Substitutions in a nanobody against a putative snRNP Sm-like protein

The target was a putative snRNP Sm-like protein from Methanopyri, possibly a single domain of it, with this sequence: MRPHDCLRDFLDDIVIVELKTGKTLRGRLVSFDGHLNLVLDDCVEIDEDSEVRLGRVLIRGDSVTLISPAEVG

The starting nanobody, numbered sequentially along the chain like the target, was: QVQLQESGGGLVQAGGSLRLSCAASGGSIALYRMAWFRQAPGKAREFAAGISRSSSVTDYEDSVKGRFTISRDNAKNTMYLQMNSLKPEDTAVYYCAALRPVLRFDTLEVVVTSYWGKGTQVTVSS

This is the structural model for those sequences.
């Protein structure tokens, strides 16, 4: 599966994005581009005991470690 | 771990229809992209149809487009494959798969964790 095909499969789904800084974001993947920059909607930054609401965010692909489907249970 | 069991296979004449089901236990299919693969006698297992977690993205092998429809009902923990206008070349063992792809940006590699059913035979006579 190519990276572009994987991101297409994640469209309109809740994802976890781990950043190179160690921060974790959760949000709905609304779009991406050919450089793998991401747009998440309803995005929250997750800390151990807290969530910070960020709303809609643009995430540069070069700041990302990985993207995966969000766990639900 | 999720466990998958296919059903609905059988013998059908060309032009007929079958509906396959894939029932899951031990875990929720809501966590996974779901797919159907098939393996004809003497051939490698090949992708037939896939559906994203949200059902917003579906994809099909070219030879089944327009004839097969994948769907899922997460509340019933079940995935389906509606197969219409069946042809002898559709004869295969059909496997359901639960897939969790992860895209790593450092390597640009997609790593897939997969769980498989045991398969159900579909035989299409001319």
């Amino acid at each position: 599966m190519r990276p572009h095909d994987c991101l297409r499969d994640f469209l309109d789904d809740i994802v976890i994005v781990e950043l190179k800084t160690g921060k974790t974001l959760r949000g709905r993947l609304v779009s991406f581009d050919g450089h793998l920059n991401l747009v998440l909607d309803d995005c929250v930054e997750i800390d151990e005991d807290s969530e910070v609401r960020l709303g809609r965010v643009l995430i540069r692909g070069d700041s990302v470690t990985l993207i995966s489907p969000a766990e639900v249970g | 771990q999720v466990q998958l069991q296919e059903s609905g296979g059988g013998l059908v004449q060309a032009g007929g229809s079958l509906r396959l089901s894939c029932a899951a236990s031990g875990g929720s299919i809501a966590l996974y992209r779901m797919a159907w693969f098939r393996q004809a006698p003497g051939k490698a297992r090949e992708f037939a149809a896939g559906i994203s977690r949200s059902s917003s993205v579906t994809d099909y092998e070219d030879s089944v487009k327009g004839r097969f429809t994948i769907s899922r009902d997460n509340a019933k923990n079940t995935m389906y494959l509606q197969m219409n206008s069946l042809k002898p070349e559709d004869t295969a063992v059909y496997y359901c798969a639960a897939l969790r792809p992860v895209l790593r940006f450092d390597t640009l590699e997609v790593v897939v964790t997969s769980y498989w059913g045991k398969g159900t035979q579909v035989t299409v006579s001319s």

Every structure described here was a computer model, and every binding outcome was a prediction from those models, with nothing measured.

The first trial put proline in place of Ser54, in the nanobody's CDR2 loop, and predicted affinity decreased sharply. The serine had only grazed the target's Leu11, Asp12 and Asp13, yet the variant could not be placed reliably on the target. Proline restricts the backbone and lacks an amide hydrogen, so it may have distorted the loop. The starting design remained the reference, the best design so far and the one on which each substitution was made.

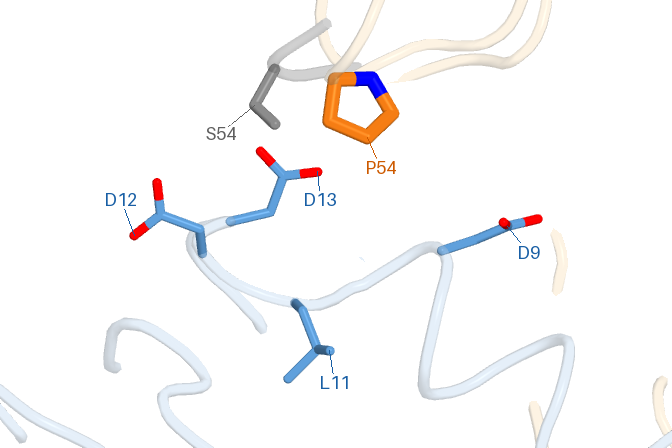
Proline (orange) in place of Ser54 (gray), with target residues Leu11, Asp12 and Asp13 in blue. Here and below, any dashes link polar atoms that lie close in one sampled model; the text counts only contacts that most of the models share.

Isoleucine in place of Arg53, also in CDR2, was predicted to be severely damaging. The arginine had packed against the target's Asp13 and Pro69, formed a salt bridge with Asp13 and hydrogen-bonded to the backbone of Ala70. The variant's binding mode was uncertain, but a hydrocarbon side chain could supply neither polar interaction.

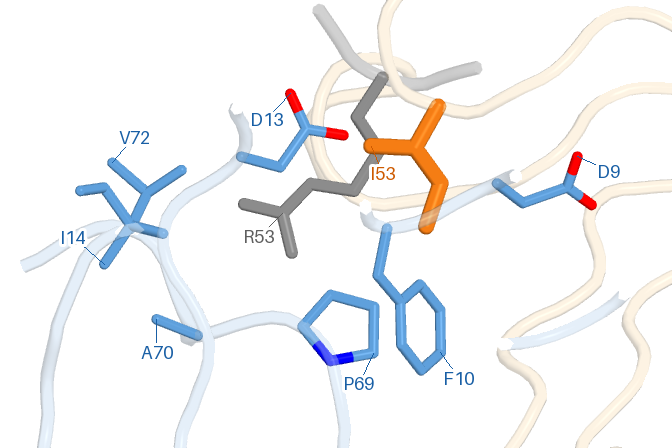
Isoleucine in place of Arg53, with target residues Asp13, Pro69 and Ala70.

With lysine in place of Arg53, predicted affinity decreased, though less steeply. Lysine still lay against Asp13 and made a hydrogen bond to the target backbone at Ile14, but the salt bridge and the contacts with Pro69 and Ala70 were gone. Positive charge alone was apparently insufficient. Arginine's longer reach and broad guanidinium group probably let it engage the acid and the backbone together.

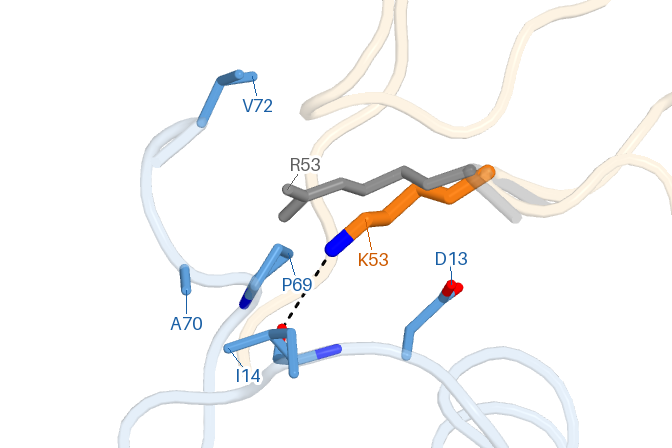
Lysine in place of Arg53, with target residues Asp13, Ile14, Pro69 and Ala70.

Proline in place of Arg53 brought a large decrease in predicted affinity. No dependable complex emerged. Like isoleucine, proline had no charge to offer Asp13, and it may also have strained CDR2. The reference kept its arginine.

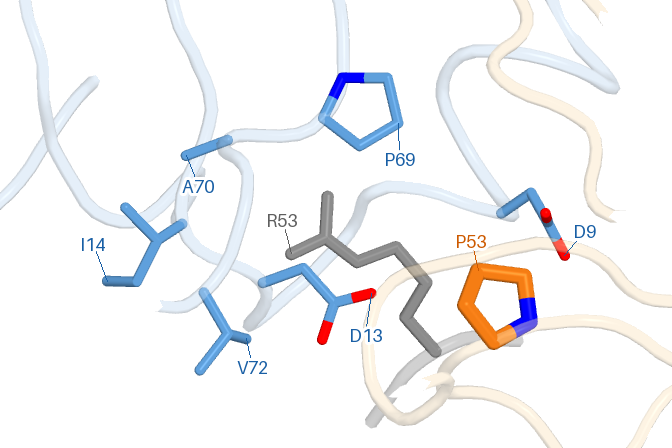
Proline in place of Arg53, with target residues Asp13, Pro69 and Ala70.

In CDR3, proline in place of Leu103 was predicted to be highly damaging. The leucine had nestled against the target's Pro3, Leu7 and Ile67, while its main chain hydrogen-bonded to that of Ile67, in a target strand. The model could not settle on a position for the variant. Proline pairs poorly with a strand and lacks leucine's reach, so it probably compromised both roles.

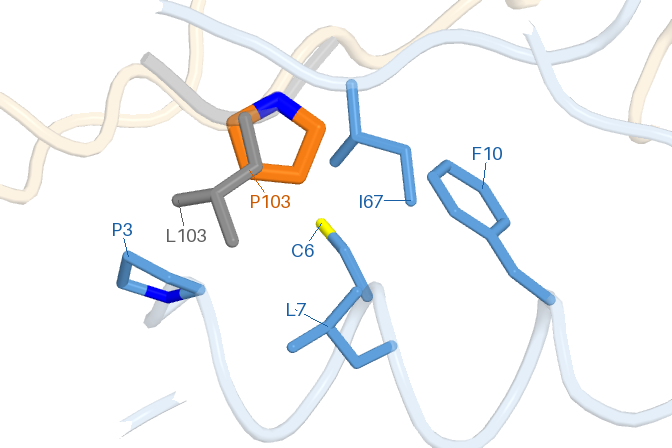
Proline in place of Leu103, with target residues Pro3, Leu7 and Ile67.

Predicted affinity also fell steeply with tryptophan in place of Val110, farther along CDR3. The valine had rested on Met1 and Cys6 near the target's amino terminus. With no trustworthy model of the new complex, the cause was unclear, although the large indole ring may simply have had no room.

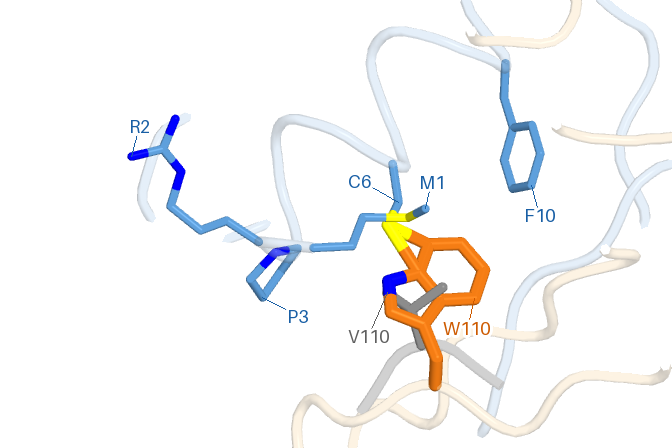
Tryptophan in place of Val110, with target residues Met1, Pro3 and Cys6.

Lysine in place of Arg33, in CDR1, decreased predicted affinity. The arginine had packed on the target's Met1 and Asp9 and formed a salt bridge with Asp9, a helix residue. Lysine preserved both interactions with Asp9 but no longer touched Met1, and elsewhere the nanobody's Arg100 lost its salt bridge to the target's Glu71. As at position 53, arginine's shape seemed to matter along with its charge.

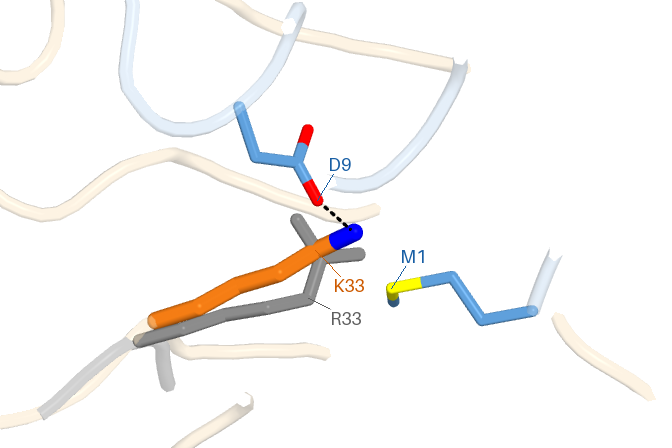
Lysine in place of Arg33, with target residues Met1 and Asp9.

Arginine in place of Ser52, in CDR2, was predicted to be damaging. Where the serine had simply sat against the target's Asp9, the arginine formed salt bridges with Asp9 and Asp13 and a hydrogen bond to the Asp9 backbone. Its neighbors shifted as well. The nanobody's Arg33 gained a salt bridge to Asp13 but left Met1, Arg53 traded packing on Asp13 for packing on Glu71, and Leu31 left Val72. The added charge pairs apparently did not repay the disturbance caused by a much larger side chain.

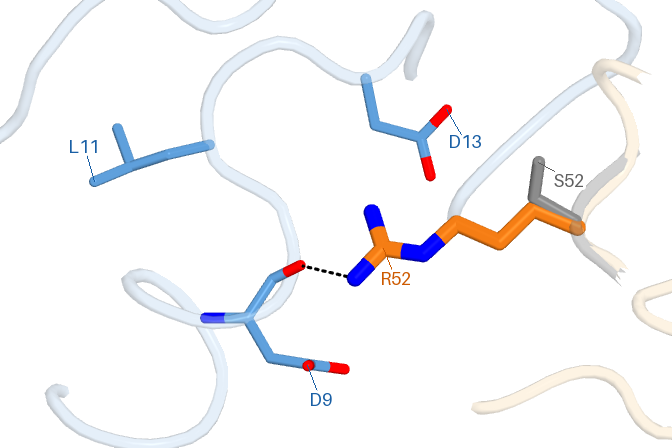
Arginine in place of Ser52, with target residues Asp9, Leu11 and Asp13 and the old binder laid onto the new pose.

Glycine in place of Leu103 caused a large drop in predicted affinity. The variant's placement was unreliable. Glycine can still make main-chain hydrogen bonds, but it has no side chain to cover the target's Pro3, Leu7 and Ile67, and it loosens the loop. This suggested that the leucine side chain itself was important.

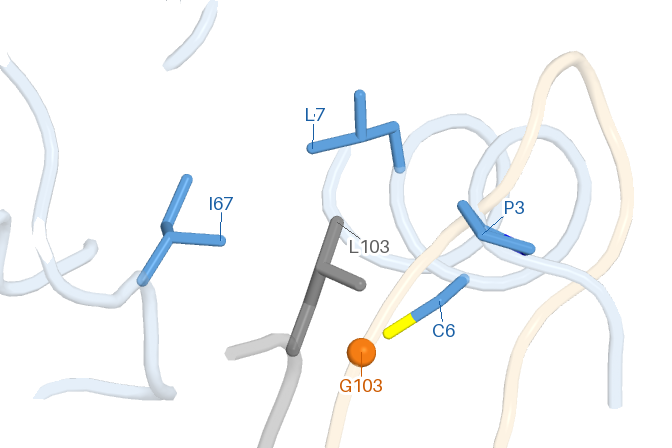
Glycine in place of Leu103, with target residues Pro3, Leu7 and Ile67 and the variant laid onto the earlier design's pose.

With tyrosine in place of Arg33, predicted affinity decreased. Tyrosine packed against the target's Asp9 and hydrogen-bonded to it, but the salt bridge and the Met1 contact disappeared. CDR2 also loosened, as Ser52 left Asp9, and Arg53 and Ser56 lost their hydrogen bonds to the target backbone at Ala70 and Leu11, respectively. A neutral ring seemed a poor substitute for a flexible, charged partner to the aspartate.

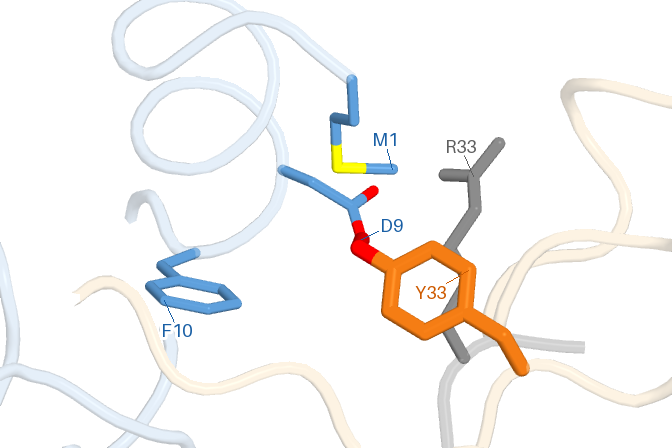
Tyrosine in place of Arg33, with target residues Met1, Asp9 and Phe10.

Methionine in place of Pro101, in CDR3, increased predicted affinity. The proline had packed on the target's Met1, Cys6 and Phe10, whereas methionine lay against Met1, Asp9 and Phe10. Elsewhere, the nanobody's Arg53 gained a hydrogen bond to the Ile14 backbone, while Leu31 left Val72, Arg33 left Met1 and Arg100 lost its salt bridge to Glu71. A longer, flexible, nonpolar side chain may have followed the surface of the target helix better than the rigid ring. This variant became the reference.

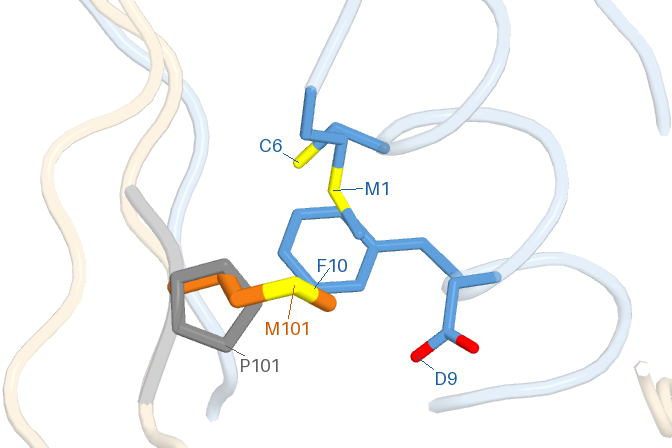
Methionine in place of Pro101, with target residues Met1, Cys6, Asp9 and Phe10.

On that background, isoleucine in place of Leu103 was predicted to be damaging. It retained the main-chain hydrogen bond to the target's Ile67 and the packing on Pro3, Leu7 and Ile67, and it even reached Cys6 and Phe10. Nearby, the nanobody's Phe105 stopped packing on Thr65, Val110 moved from Met1 to Pro3, and Arg33 regained Met1. These contacts did not clearly explain the decrease, though branching next to the backbone may have made isoleucine a less comfortable fit.

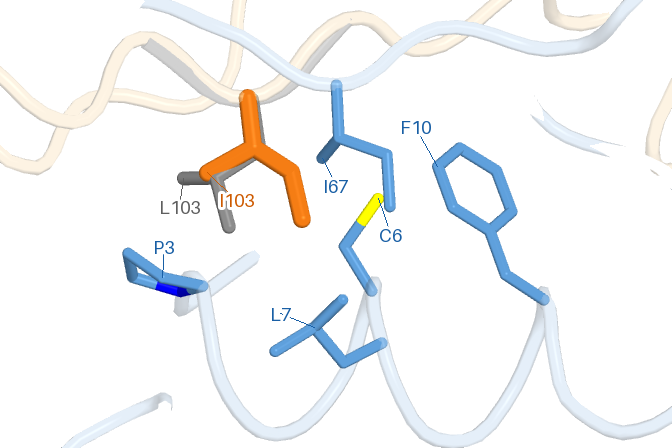
Isoleucine in place of Leu103, with target residues Pro3, Cys6, Leu7, Phe10 and Ile67.

Tyrosine in place of Arg33 was tried again, now alongside Met101, and predicted affinity decreased sharply. This time the ring packed on the target's Asp9 with neither a salt bridge nor a hydrogen bond. Met101 also lost contact with Asp9, although Arg100 recovered its salt bridge to Glu71. Covering a carboxylate without giving it a polar partner is generally costly, which may explain the heavier penalty here.

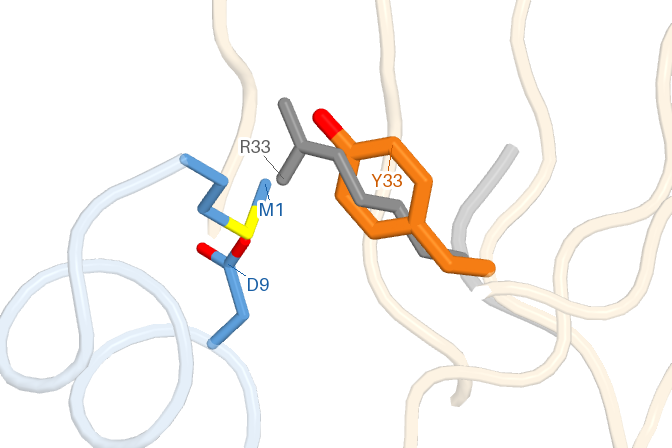
Tyrosine in place of Arg33, with target residues Met1 and Asp9.

Glycine in place of Ser52 was predicted to be strongly damaging. Unlike the serine, it hardly reached the target's Asp9. The nanobody's Arg33 also stopped packing on Asp9, Arg53 lost its hydrogen bond to the Ala70 backbone, and Val57 drew away from Arg8. Since both arginine and glycine had fared worse here, serine's modest size probably helped hold the surrounding residues in position.

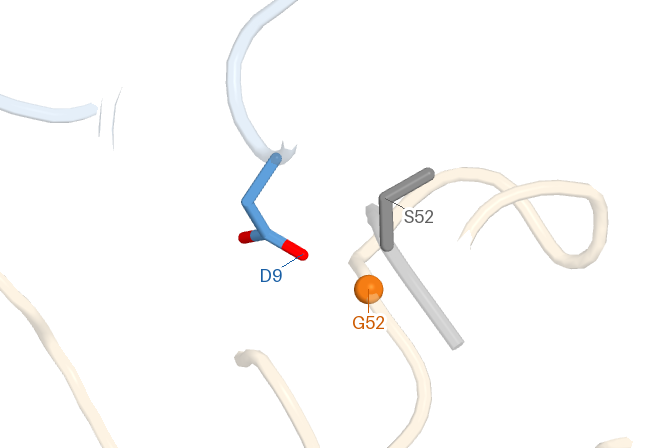
Glycine in place of Ser52, with target residue Asp9.

Proline in place of Leu103, repeated on the Met101 reference, again produced a large decrease in predicted affinity. Once more there was no credible binding mode. The methionine evidently could not compensate for the likely loss of leucine's packing and its backbone pairing with the target's Ile67.

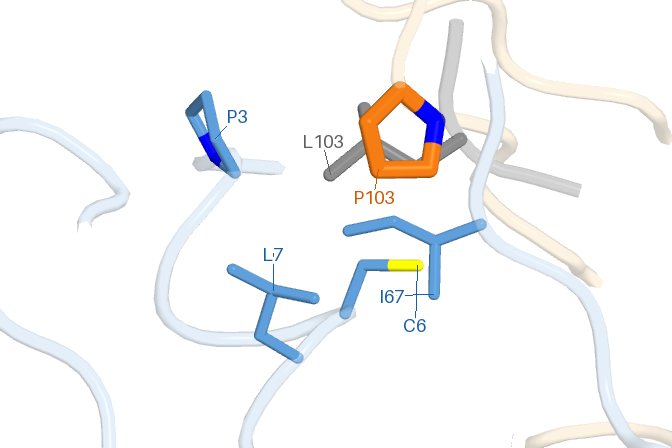
Proline in place of Leu103, with target residues Pro3, Cys6, Leu7 and Ile67.

Methionine in place of Phe105, in CDR3, was predicted to be advantageous. The phenylalanine had packed against the target's Leu36, Leu38, Gly61 and the stretch from Val64 to Ile67. Methionine kept Leu36, Gly61, Val64 and Ile67, together with the main-chain hydrogen bond to Thr65, and the neighboring nanobody residue Asp106 gained its own main-chain bond to Thr65. Farther away, Arg100 regained the Glu71 salt bridge but left Pro69, Leu31 left Glu71, and Arg53 lost its bond to Ile14. The slimmer side chain may have let CDR3 pair more closely with the target strand. The variant, carrying both methionines, became the reference.

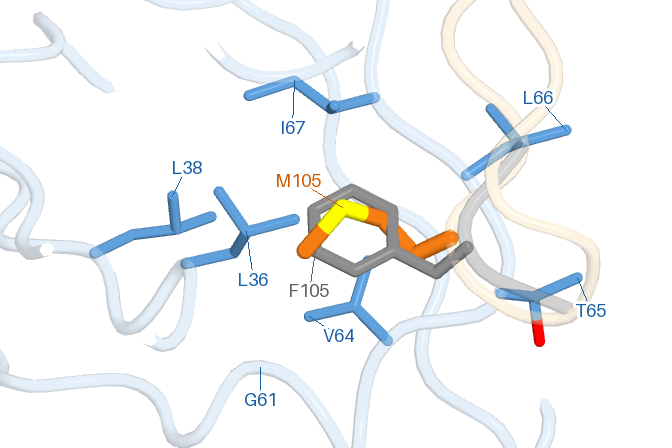
Methionine in place of Phe105, with target residues Leu36, Gly61, Val64, Thr65 and Ile67.

With glycine in place of Leu31, in CDR1, predicted affinity increased. In the reference the leucine had rested on Val72, near the target's carboxyl terminus. Glycine only brushed it, and the nanobody's Arg100 again lost its salt bridge to Glu71. The contacts did not account for the gain, although glycine may have relieved crowding or allowed CDR1 a more favorable shape. This substitution was also kept.

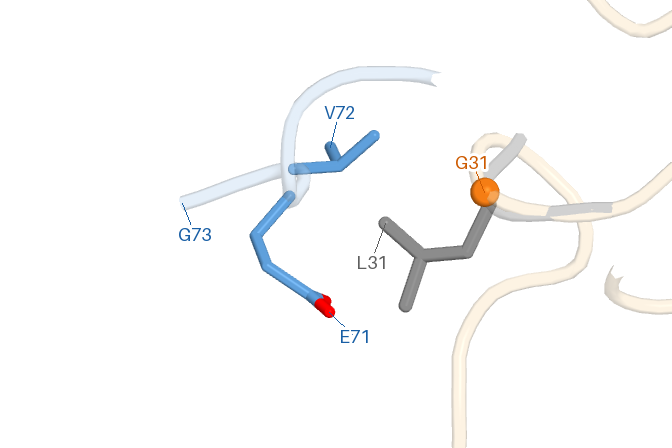
Glycine in place of Leu31, with target residues Glu71, Val72 and Gly73.

The best design overall therefore combined Gly31, Met101 and Met105. Its predicted affinity was far higher than that of the starting nanobody, and its interface was modeled with confidence. Its sequence was: QVQLQESGGGLVQAGGSLRLSCAASGGSIAGYRMAWFRQAPGKAREFAAGISRSSSVTDYEDSVKGRFTISRDNAKNTMYLQMNSLKPEDTAVYYCAALRMVLRMDTLEVVVTSYWGKGTQVTVSS

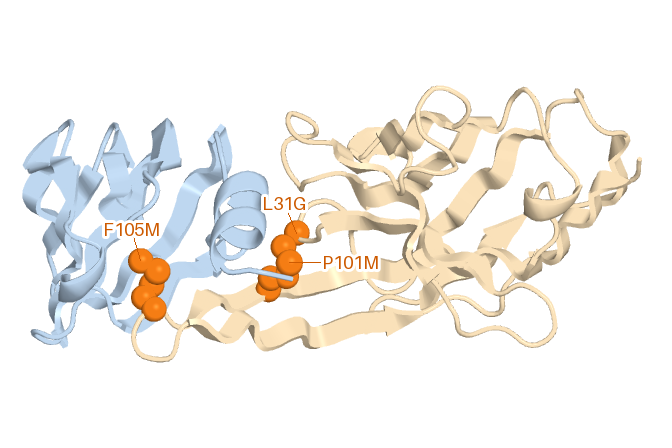
The whole final complex, with the target in pale blue, the nanobody in pale orange and the side chains that differ from the start as orange spheres.

Taken together, the predictions favored a nanobody whose CDR3 paired its backbone with the target strand at Thr65 and Ile67 while laying nonpolar side chains on the adjoining surface. They favored leucine at nanobody position 103, against Pro3, Leu7 and Ile67, and flexible methionines at 101, against Met1 and the helix around Phe10, and at 105, against Leu36, Val64 and Ile67. Valine suited position 110, beside Met1 and Cys6. The target's Asp9 and Asp13 were best served by arginines at nanobody positions 33 and 53, supported by a small serine at 52. Contacts with the target's Glu71 and Val72 appeared dispensable, and glycine was preferred to leucine at nanobody position 31.

The predictions argued against proline at 53, 54 or 103, glycine at 52 or 103, and bulky replacements at 52 or 110. They also disfavored exchanging Arg33 or Arg53 for a neutral residue, and even the conservative swaps of lysine for those arginines or isoleucine for Leu103. On this target, a variant's predicted affinity seemed to depend more on how well each side chain fitted among its neighbors than on how many contacts it made.